Designing a minibinder against a STAS/SEC14 domain-containing protein

How can a helix grip a surface built largely of loops, where prolines and other nonpolar residues lie beside acidic ones? Covering nonpolar surface generally pays, while burying an unpartnered charge is costly. That is the problem posed by this site on a STAS/SEC14 domain-containing protein from Hymenobacter.

The target sequence: MYHALPARDFLDLTYRDDVCFIINRILRPLAPTEAQEAYALMLDAANQHGCQHWLIDLRRHNTYEPEMLTTFFPQAGDQPGKLTYLAYLVSPMLLADIEGQEDTPLPSHYDNLPFRVQLFVDELAAQEWLTSNH

The starting binder, a helical protein of 80 residues: MSEEEREDRKLLVKMAGGLIAYALWFRRRRMSEEELRREAESALEFLRNFFNLTEEEVEEIRRMVEEDLEEILEVKRARQ

Predicted complex (target, then binder):
Amino acid sequence: MYHALPARDFLDLTYRDDVCFIINRILRPLAPTEAQEAYALMLDAANQHGCQHWLIDLRRHNTYEPEMLTTFFPQAGDQPGKLTYLAYLVSPMLLADIEGQEDTPLPSHYDNLPFRVQLFVDELAAQEWLTSNH
Amino acid sequence: MSEEEREDRKLLVKMAGGLIAYALWFRRRRMSEEELRREAESALEFLRNFFNLTEEEVEEIRRMVEEDLEEILEVKRARQ
């Protein structure tokens, strides 16, 4: 079952209770303050539903902003060991841009992060990855 | 402090260090070493207040961040 959440003209935010996904579809390129609001709304929804599996559709936003996560995860709570899985859905062109930046966290950092990030061009693959991490 | 609380605080310290290192990694391209060190201390002060960290916890995070920052600076220098 899908649960529509508060709407914005730039954001389609839904919760799928059958698989426990927060689905965030960004509908156009965002200004920095709009991006901050989108992540805040997504975090509020995830906390409201106790959901640690996020699908983030960037195909229309055209920007990948991994630094944004550090702003919001202290606010996600104080439950050590809790992991959030973020599947980013990107166009092939955006993926090529991201890979050209070579912005992979250092291996020594991975075990301590409160989140895991994976990029996908195929939505079914993204959903399968989120499901496998339940 | 109970054993459960001690383990929770250890995970919190690791998470705090990880978040700081993650931010410094992405900022390495546009910030000098001095700027990165200031960012690290600013982030640590924020997390200290947010999680009500003890002095011991702050010092442990600072040690972790310094170790990670030296690794980040080594990568930064290798690309110049």
């Amino acid at each position: 079952m899908y649960h529509a959440l508060p709407a914005r003209d730039f954001l389609d935010l839904t919760y799928r209770d059958d698989v426990c996904f927060i689905i965030n579809r960004i509908l156009r390129p965002l200004a920095p303050t709009e991006a901050q609001e989108a992540y805040a709304l997504m975090l509020d929804a995830a906390n409201q539903h106790g959901c640690q599996h996020w699908l983030i559709d960037l195909r229309r936003h055209n920007t990948y902003e991994p630094e944004m996560l550090t702003t919001f995860f202290p606010q996600a709570g104080d439950q050590p060991g809790k992991l959030t899985y973020l599947a980013y859905l990107v166009s092939p062109m955006l993926l090529a841009d991201i890979e050209g930046q070579e912005d992979t966290p250092l291996p020594s950092h991975y075990d301590n992060l409160p989140f895991r990030v994976q990029l996908f061009v195929d939505e079914l693959a993204a959903q399968e990855w989120l499901t496998s991490n339940h | 402090m109970s054993e459960e609380e001690r383990e929770d605080r250890k995970l919190l310290v690791k998470m705090a260090g990880g978040l700081i290192a993650y931010a410094l990694w992405f900022r390495r391209r546009r910030m000098s070493e001095e700027e990165l060190r200031r960012e690290a201390e600013s982030a640590l002060e924020f997390l200290r207040n947010f999680f009500n960290l003890t002095e011991e916890e702050v010092e442990e995070i600072r040690r972790m961040v310094e170790e990670d920052l030296e690794e980040i600076l080594e990568v930064k220098r290798a690309r110049q």

Every structure and outcome here is a computational prediction, and none comes from an assay. The binder meets the target mainly through its first helix, and the starting design is the running best until a candidate replaces it.

1. What does M15F/L19G/A23Q do to the first helix? The binder's Met15 rests on the target's Pro114, Leu19 on Pro74 and Pro114, and Ala23 grazes Thr70. Predicted binding is greatly reduced, and no reliable pose emerges. Glycine removes a packing side chain and tends to loosen helices, a plausible cause, though three substitutions share responsibility.

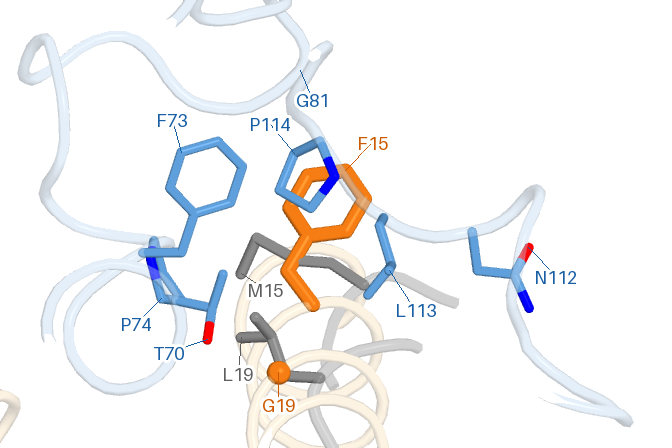
L19G and M15F near the target's Pro74 and Pro114, with old side chains gray, new ones orange and target residues blue. In every panel, a dashed line is a polar contact in that particular model; some don't hold up in repeat predictions, and the text doesn't count them.

2. How does the second helix respond to F46M/F50I? The binder's Phe46 brushes the target's Pro74, while Phe50 lies against Pro74 and Gln75. Predicted binding is essentially unchanged, and the running best stays. Met46 makes no lasting contact, but Ile50 still covers Pro74, so neither ring appears essential.

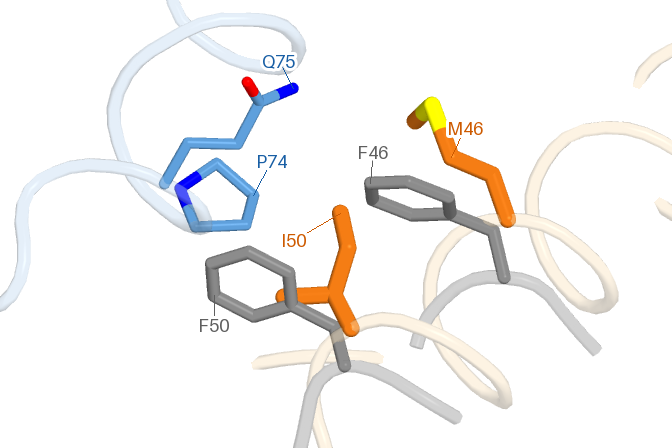
F50I and F46M beside the target's Pro74 and Gln75.

3. What follows when D8F/D68N/E71F replaces three acids? The binder's Asp8 skims the target's Pro80, Asp68 meets His109, and Glu71 touches Leu106 and hydrogen-bonds to Ser108. The candidate is far inferior by the score and has no dependable pose. Phenylalanine cannot make the glutamate's hydrogen bond, which may be part of the cost.

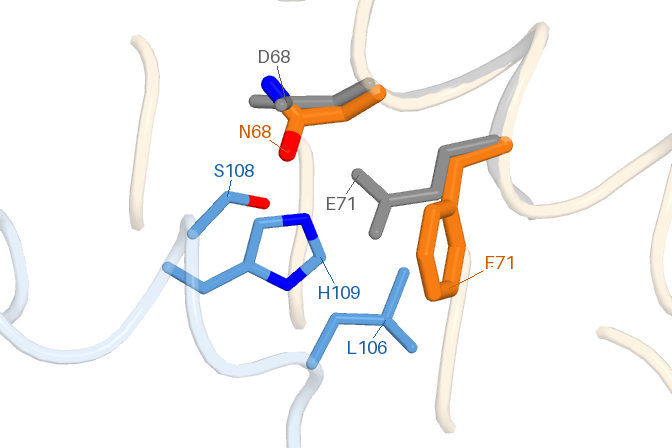
E71F and D68N laid onto the earlier design's pose, near the target's Leu106, Ser108 and His109.

4. And D8V/M15Y? The binder's Asp8 has only its light touch on the target's Pro80, and Met15 only Pro114. The modelled interface improves, making this the running best. Val8 still just grazes Pro80, whereas Tyr15 spreads over Asn112, Leu113 and Pro114. The broad ring probably supplies the gain, although it is not tested alone and the second helix loses some packing.

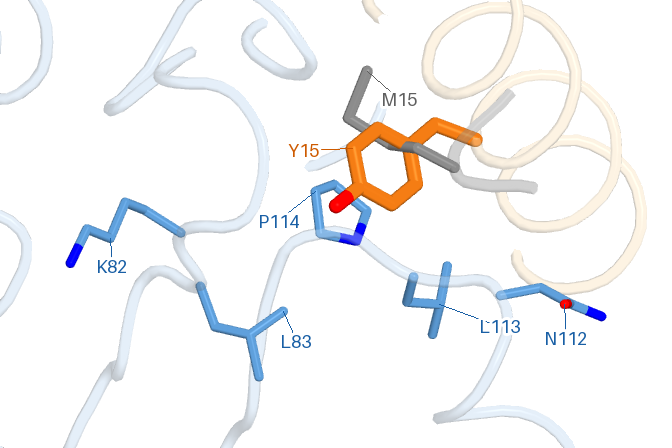
M15Y beside the target's Asn112, Leu113 and Pro114.

5. Does side-chain shape matter in L19I/F51M? The binder's Leu19 now sits on the target's Phe73 and Leu113, and Phe51 has no stable contact. Computed binding goes up, and both substitutions are carried forward. Ile19 adds Thr70 to the leucine's partners, Met51 lightly touches Phe73, and Tyr15 also reaches that ring. A closer nonpolar fit around Phe73 may outweigh the packing lost elsewhere.

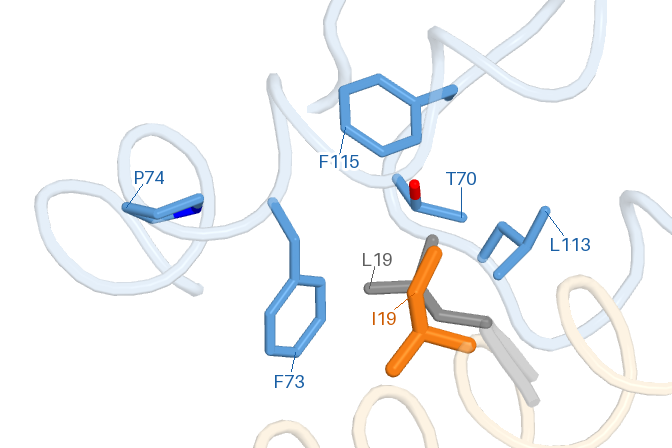
L19I among the target's Thr70, Phe73 and Leu113.

6. What comes of exchanging two leucines in L11K/L47Y? The binder's Leu11 is just within reach of the target's Pro80 and Gly81, and Leu47 leans on Phe73. Predicted binding is reduced, so the pair is dropped. Lys11 meets Gly81, and Tyr47 lies on Pro74 instead of Phe73. The binder's Tyr15 also leaves Phe73, suggesting that uncovering this ring is costly.

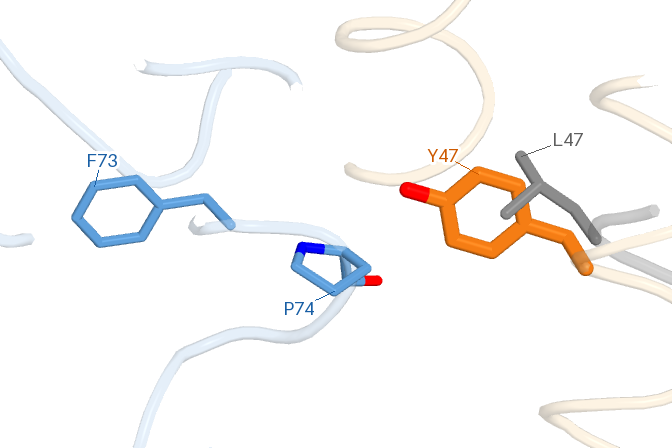
L47Y near the target's Phe73 and Pro74.

7. How do the added charges of V8D/A23K/F50K fare? The binder's Val8 by now rests on the target's Pro80, Ala23 grazes Glu67 and Thr70, and Phe50 covers Pro74. The set is predicted to be advantageous and becomes the running best. The restored Asp8 keeps Pro80, Lys23 lies on Thr70, Lys50 keeps Pro74, and the binder's Leu11 and Leu12 gain packing. Neither lysine forms a salt bridge, though their long chains can pack and their charge may suit an acidic surface.

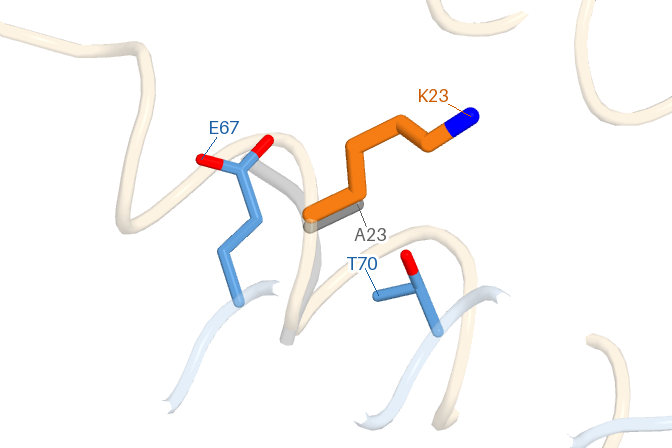
A23K beside the target's Glu67 and Thr70.

8. What is the effect of L12S/Y15V/M51F? The binder's Leu12 contacts the target's Asp78 and Pro80, Tyr15 spans Phe73 and Asn112 through Pro114, and Met51 touches Phe73 and Pro74. The modelled interface deteriorates sharply. The pose shifts, Ser12 loses steady contact, Val15 retains only Pro114, and Phe51 only Pro74. The smaller residues at 12 and 15 probably leave too much surface uncovered.

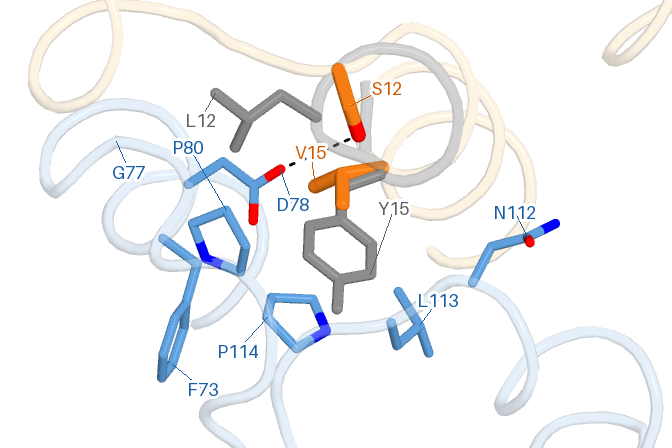
Y15V and L12S near the target's Phe73, Asp78, Pro80 and Pro114.

9. What happens when Y15W/Y22K changes two tyrosines? The binder's Tyr15 holds the patch just described, while Tyr22 hydrogen-bonds to the backbone of the target's Pro66 and packs against Pro66, Leu69, Thr70, Pro105 and Leu113. Computed binding goes down steeply, with no trustworthy pose. Lysine would bring a charge into largely nonpolar surroundings, and tryptophan may be too bulky, but their effects cannot be separated.

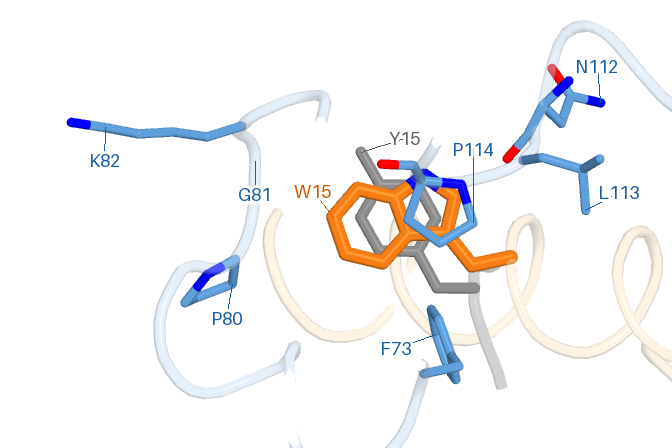
Y15W near the target's Phe73, Asn112, Leu113 and Pro114.

10. Can an aromatic ring be placed elsewhere, as in Y15L/F26M/R29Y? Besides Tyr15 on its patch, this changes the binder's Phe26, which covers the target's Pro66, Glu67, Asp103 and Pro105, and Arg29, which forms salt bridges with Glu102 and Asp103. The candidate is far inferior by the score, and its placement is uncertain. Giving up two packed rings and a paired charge offers several possible causes.

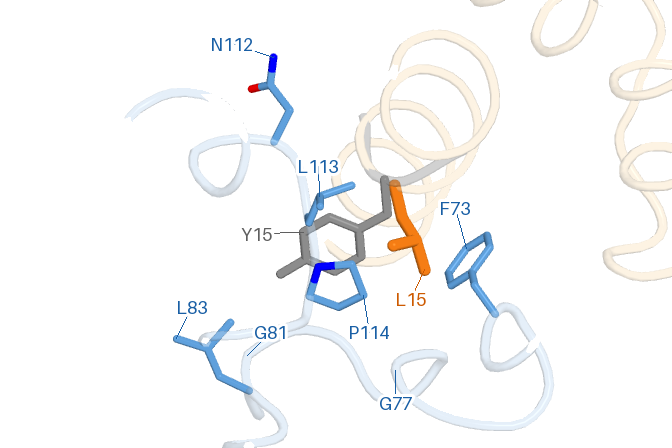
Y15L laid onto the earlier design's pose, near the target's Phe73, Leu113 and Pro114.

11. What about the chemically modest K14Q/F26Y? The binder's Lys14 lies against the target's Asn112, and Phe26 spans Pro66, Glu67, Asp103 and Pro105. The pair is predicted to be highly damaging. Gln14 barely reaches Asn112, yet Tyr26 keeps all four partners and adds a hydrogen bond to the Asp103 backbone. The binder's Tyr15 slips off Phe73, but the contacts do not readily explain so large a loss.

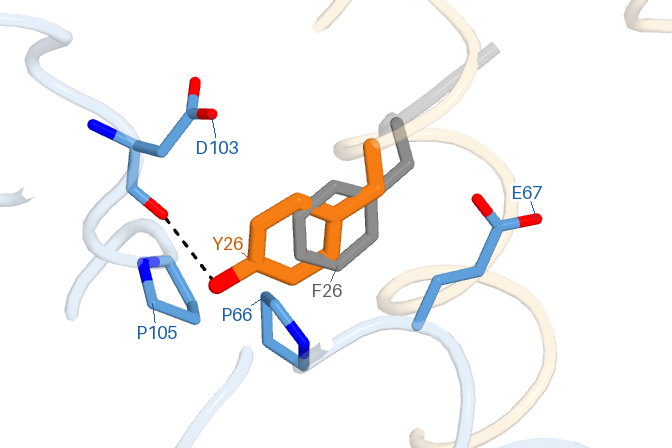
F26Y among the target's Pro66, Glu67, Asp103 and Pro105.

12. Where does L12H/R29Y lead? The binder's Leu12 rests on the target's Asp78 and Pro80, and Arg29 pairs with Glu102 and Asp103. Predicted binding is greatly reduced. His12 keeps Pro80 and hydrogen-bonds to the Gly77 backbone, while Tyr29 only brushes Glu102. The new bond apparently cannot offset the lost salt bridges and packing.

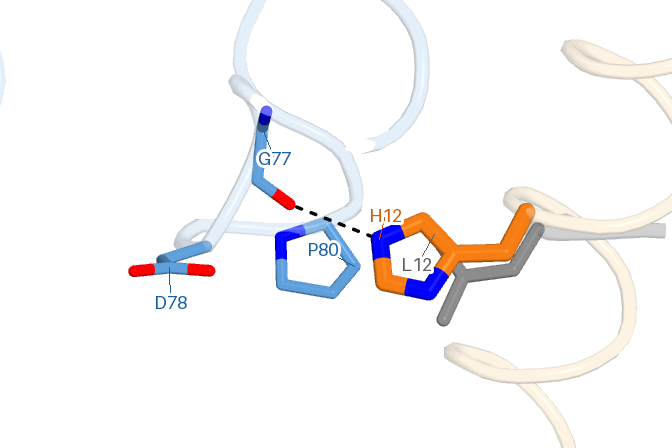
L12H beside the target's Gly77, Asp78 and Pro80.

13. How are two small polar residues received in G18S/R27N? The binder's Gly18 just touches the target's Asn112 and Leu113, and Arg27 forms a salt bridge with Glu67. Computed binding goes down a long way, and no convincing pose is found. Serine may crowd a close approach of the helix, while asparagine gives up the charge, and either could be responsible.

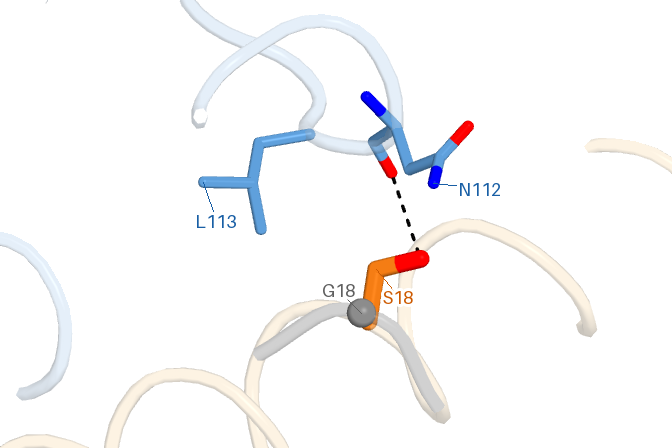
G18S next to the target's Asn112 and Leu113.

14. What does D8E/Y22A change? The binder's Asp8 sits on the target's Pro80, and Tyr22 is bonded to the Pro66 backbone amid its many packing partners. The modelled interface deteriorates severely. Glu8 only skims Pro80, and Ala22 scarcely reaches Thr70 and Leu113. Since position 8 has accepted both aspartate and valine, the missing ring and hydroxyl are the likelier cause.

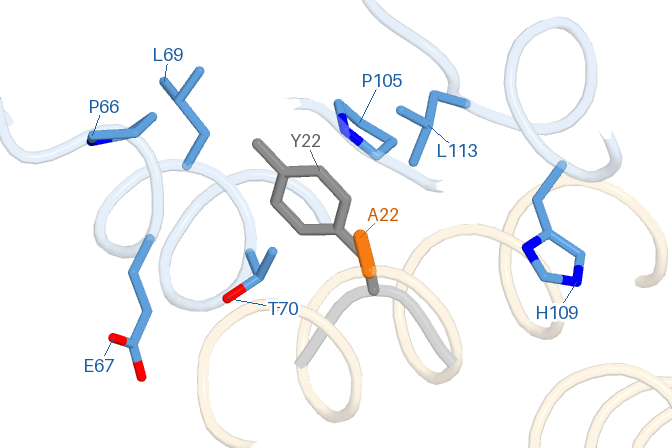
Y22A near the target's Pro66, Leu69, Thr70, Pro105 and Leu113.

15. How does L11V/Y15R/F26L compare? The binder's Leu11 touches the target's Pro80, Tyr15 covers Phe73 and Asn112 through Pro114, and Phe26 spans Pro66, Glu67, Asp103 and Pro105. The candidate is inferior by the score. Val11 keeps Pro80 and Leu26 loses Pro105, while Arg15 retains Pro114, pairs with Asp78 and hydrogen-bonds to the Lys82 backbone. These polar gains seem not to repay the lost packing, which includes the hold of the binder's Tyr22 on Pro66 and Leu69.

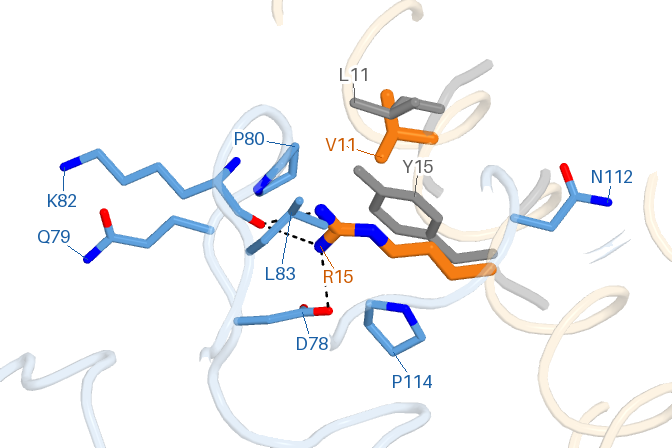
Y15R and L11V near the target's Asp78, Pro80, Lys82 and Pro114.

16. What if R28A/R29F puts nonpolar residues opposite the acidic loop? The binder's Arg28 pairs with the target's Asp103, and Arg29 with Glu102 and Asp103. Predicted binding is greatly reduced. Ala28 has no persistent contact, and Phe29 merely grazes Asp103. The acids lose these charged partners, a likely cause that fits the other candidates lacking Arg29.

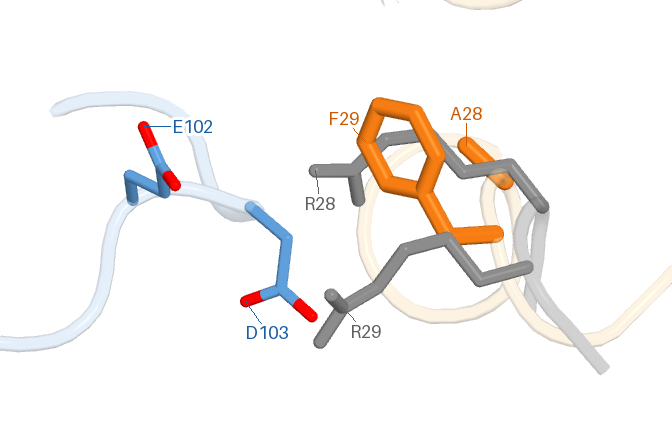
R29F and R28A opposite the target's Glu102 and Asp103.

The overall best is candidate 7, which carries M15Y/L19I/A23K/F50K/F51M. It is far superior to the start by the score, and its interface is predicted with confidence.

Its sequence: MSEEEREDRKLLVKYAGGIIAYKLWFRRRRMSEEELRREAESALEFLRNKMNLTEEEVEEIRRMVEEDLEEILEVKRARQ

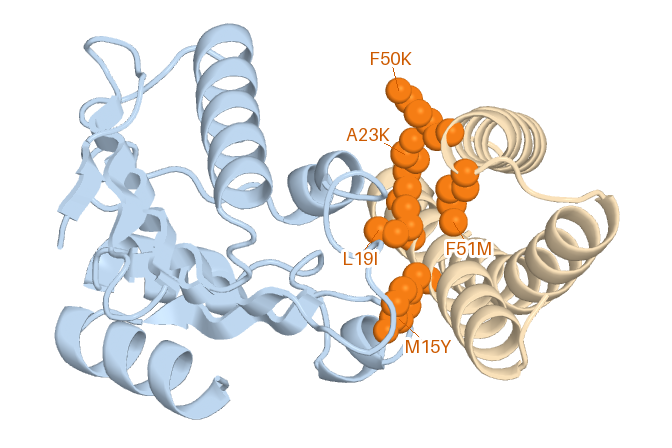
The whole final complex, with the target pale blue, the binder pale orange and side chains that differ from the start as orange spheres.

What, then, does this target want? The predictions favor a helix with tyrosine at binder position 15, spanning the target's Phe73 and Asn112 through Pro114, and another at 22, packing among nonpolar residues and bonding to the Pro66 backbone. They favor isoleucine at 19 and phenylalanine at 26 alongside, with the binder's Leu11 and Leu12 on the target's Pro80, and its Leu47 and Met51 on Phe73. Arginines at binder positions 27 to 30 supply charge for the target's Glu67, Glu102 and Asp103, and lysines suit 14, 23 and 50. Positions 8, 46 and 50 appear relatively forgiving.

The predictions argue against replacing either tyrosine, uncovering the target's Phe73, trading paired arginines for neutral residues, and perhaps enlarging the binder's Gly18. A new hydrogen bond is no guarantee of better computed binding. Because every candidate combines substitutions, each single-position preference remains an inference.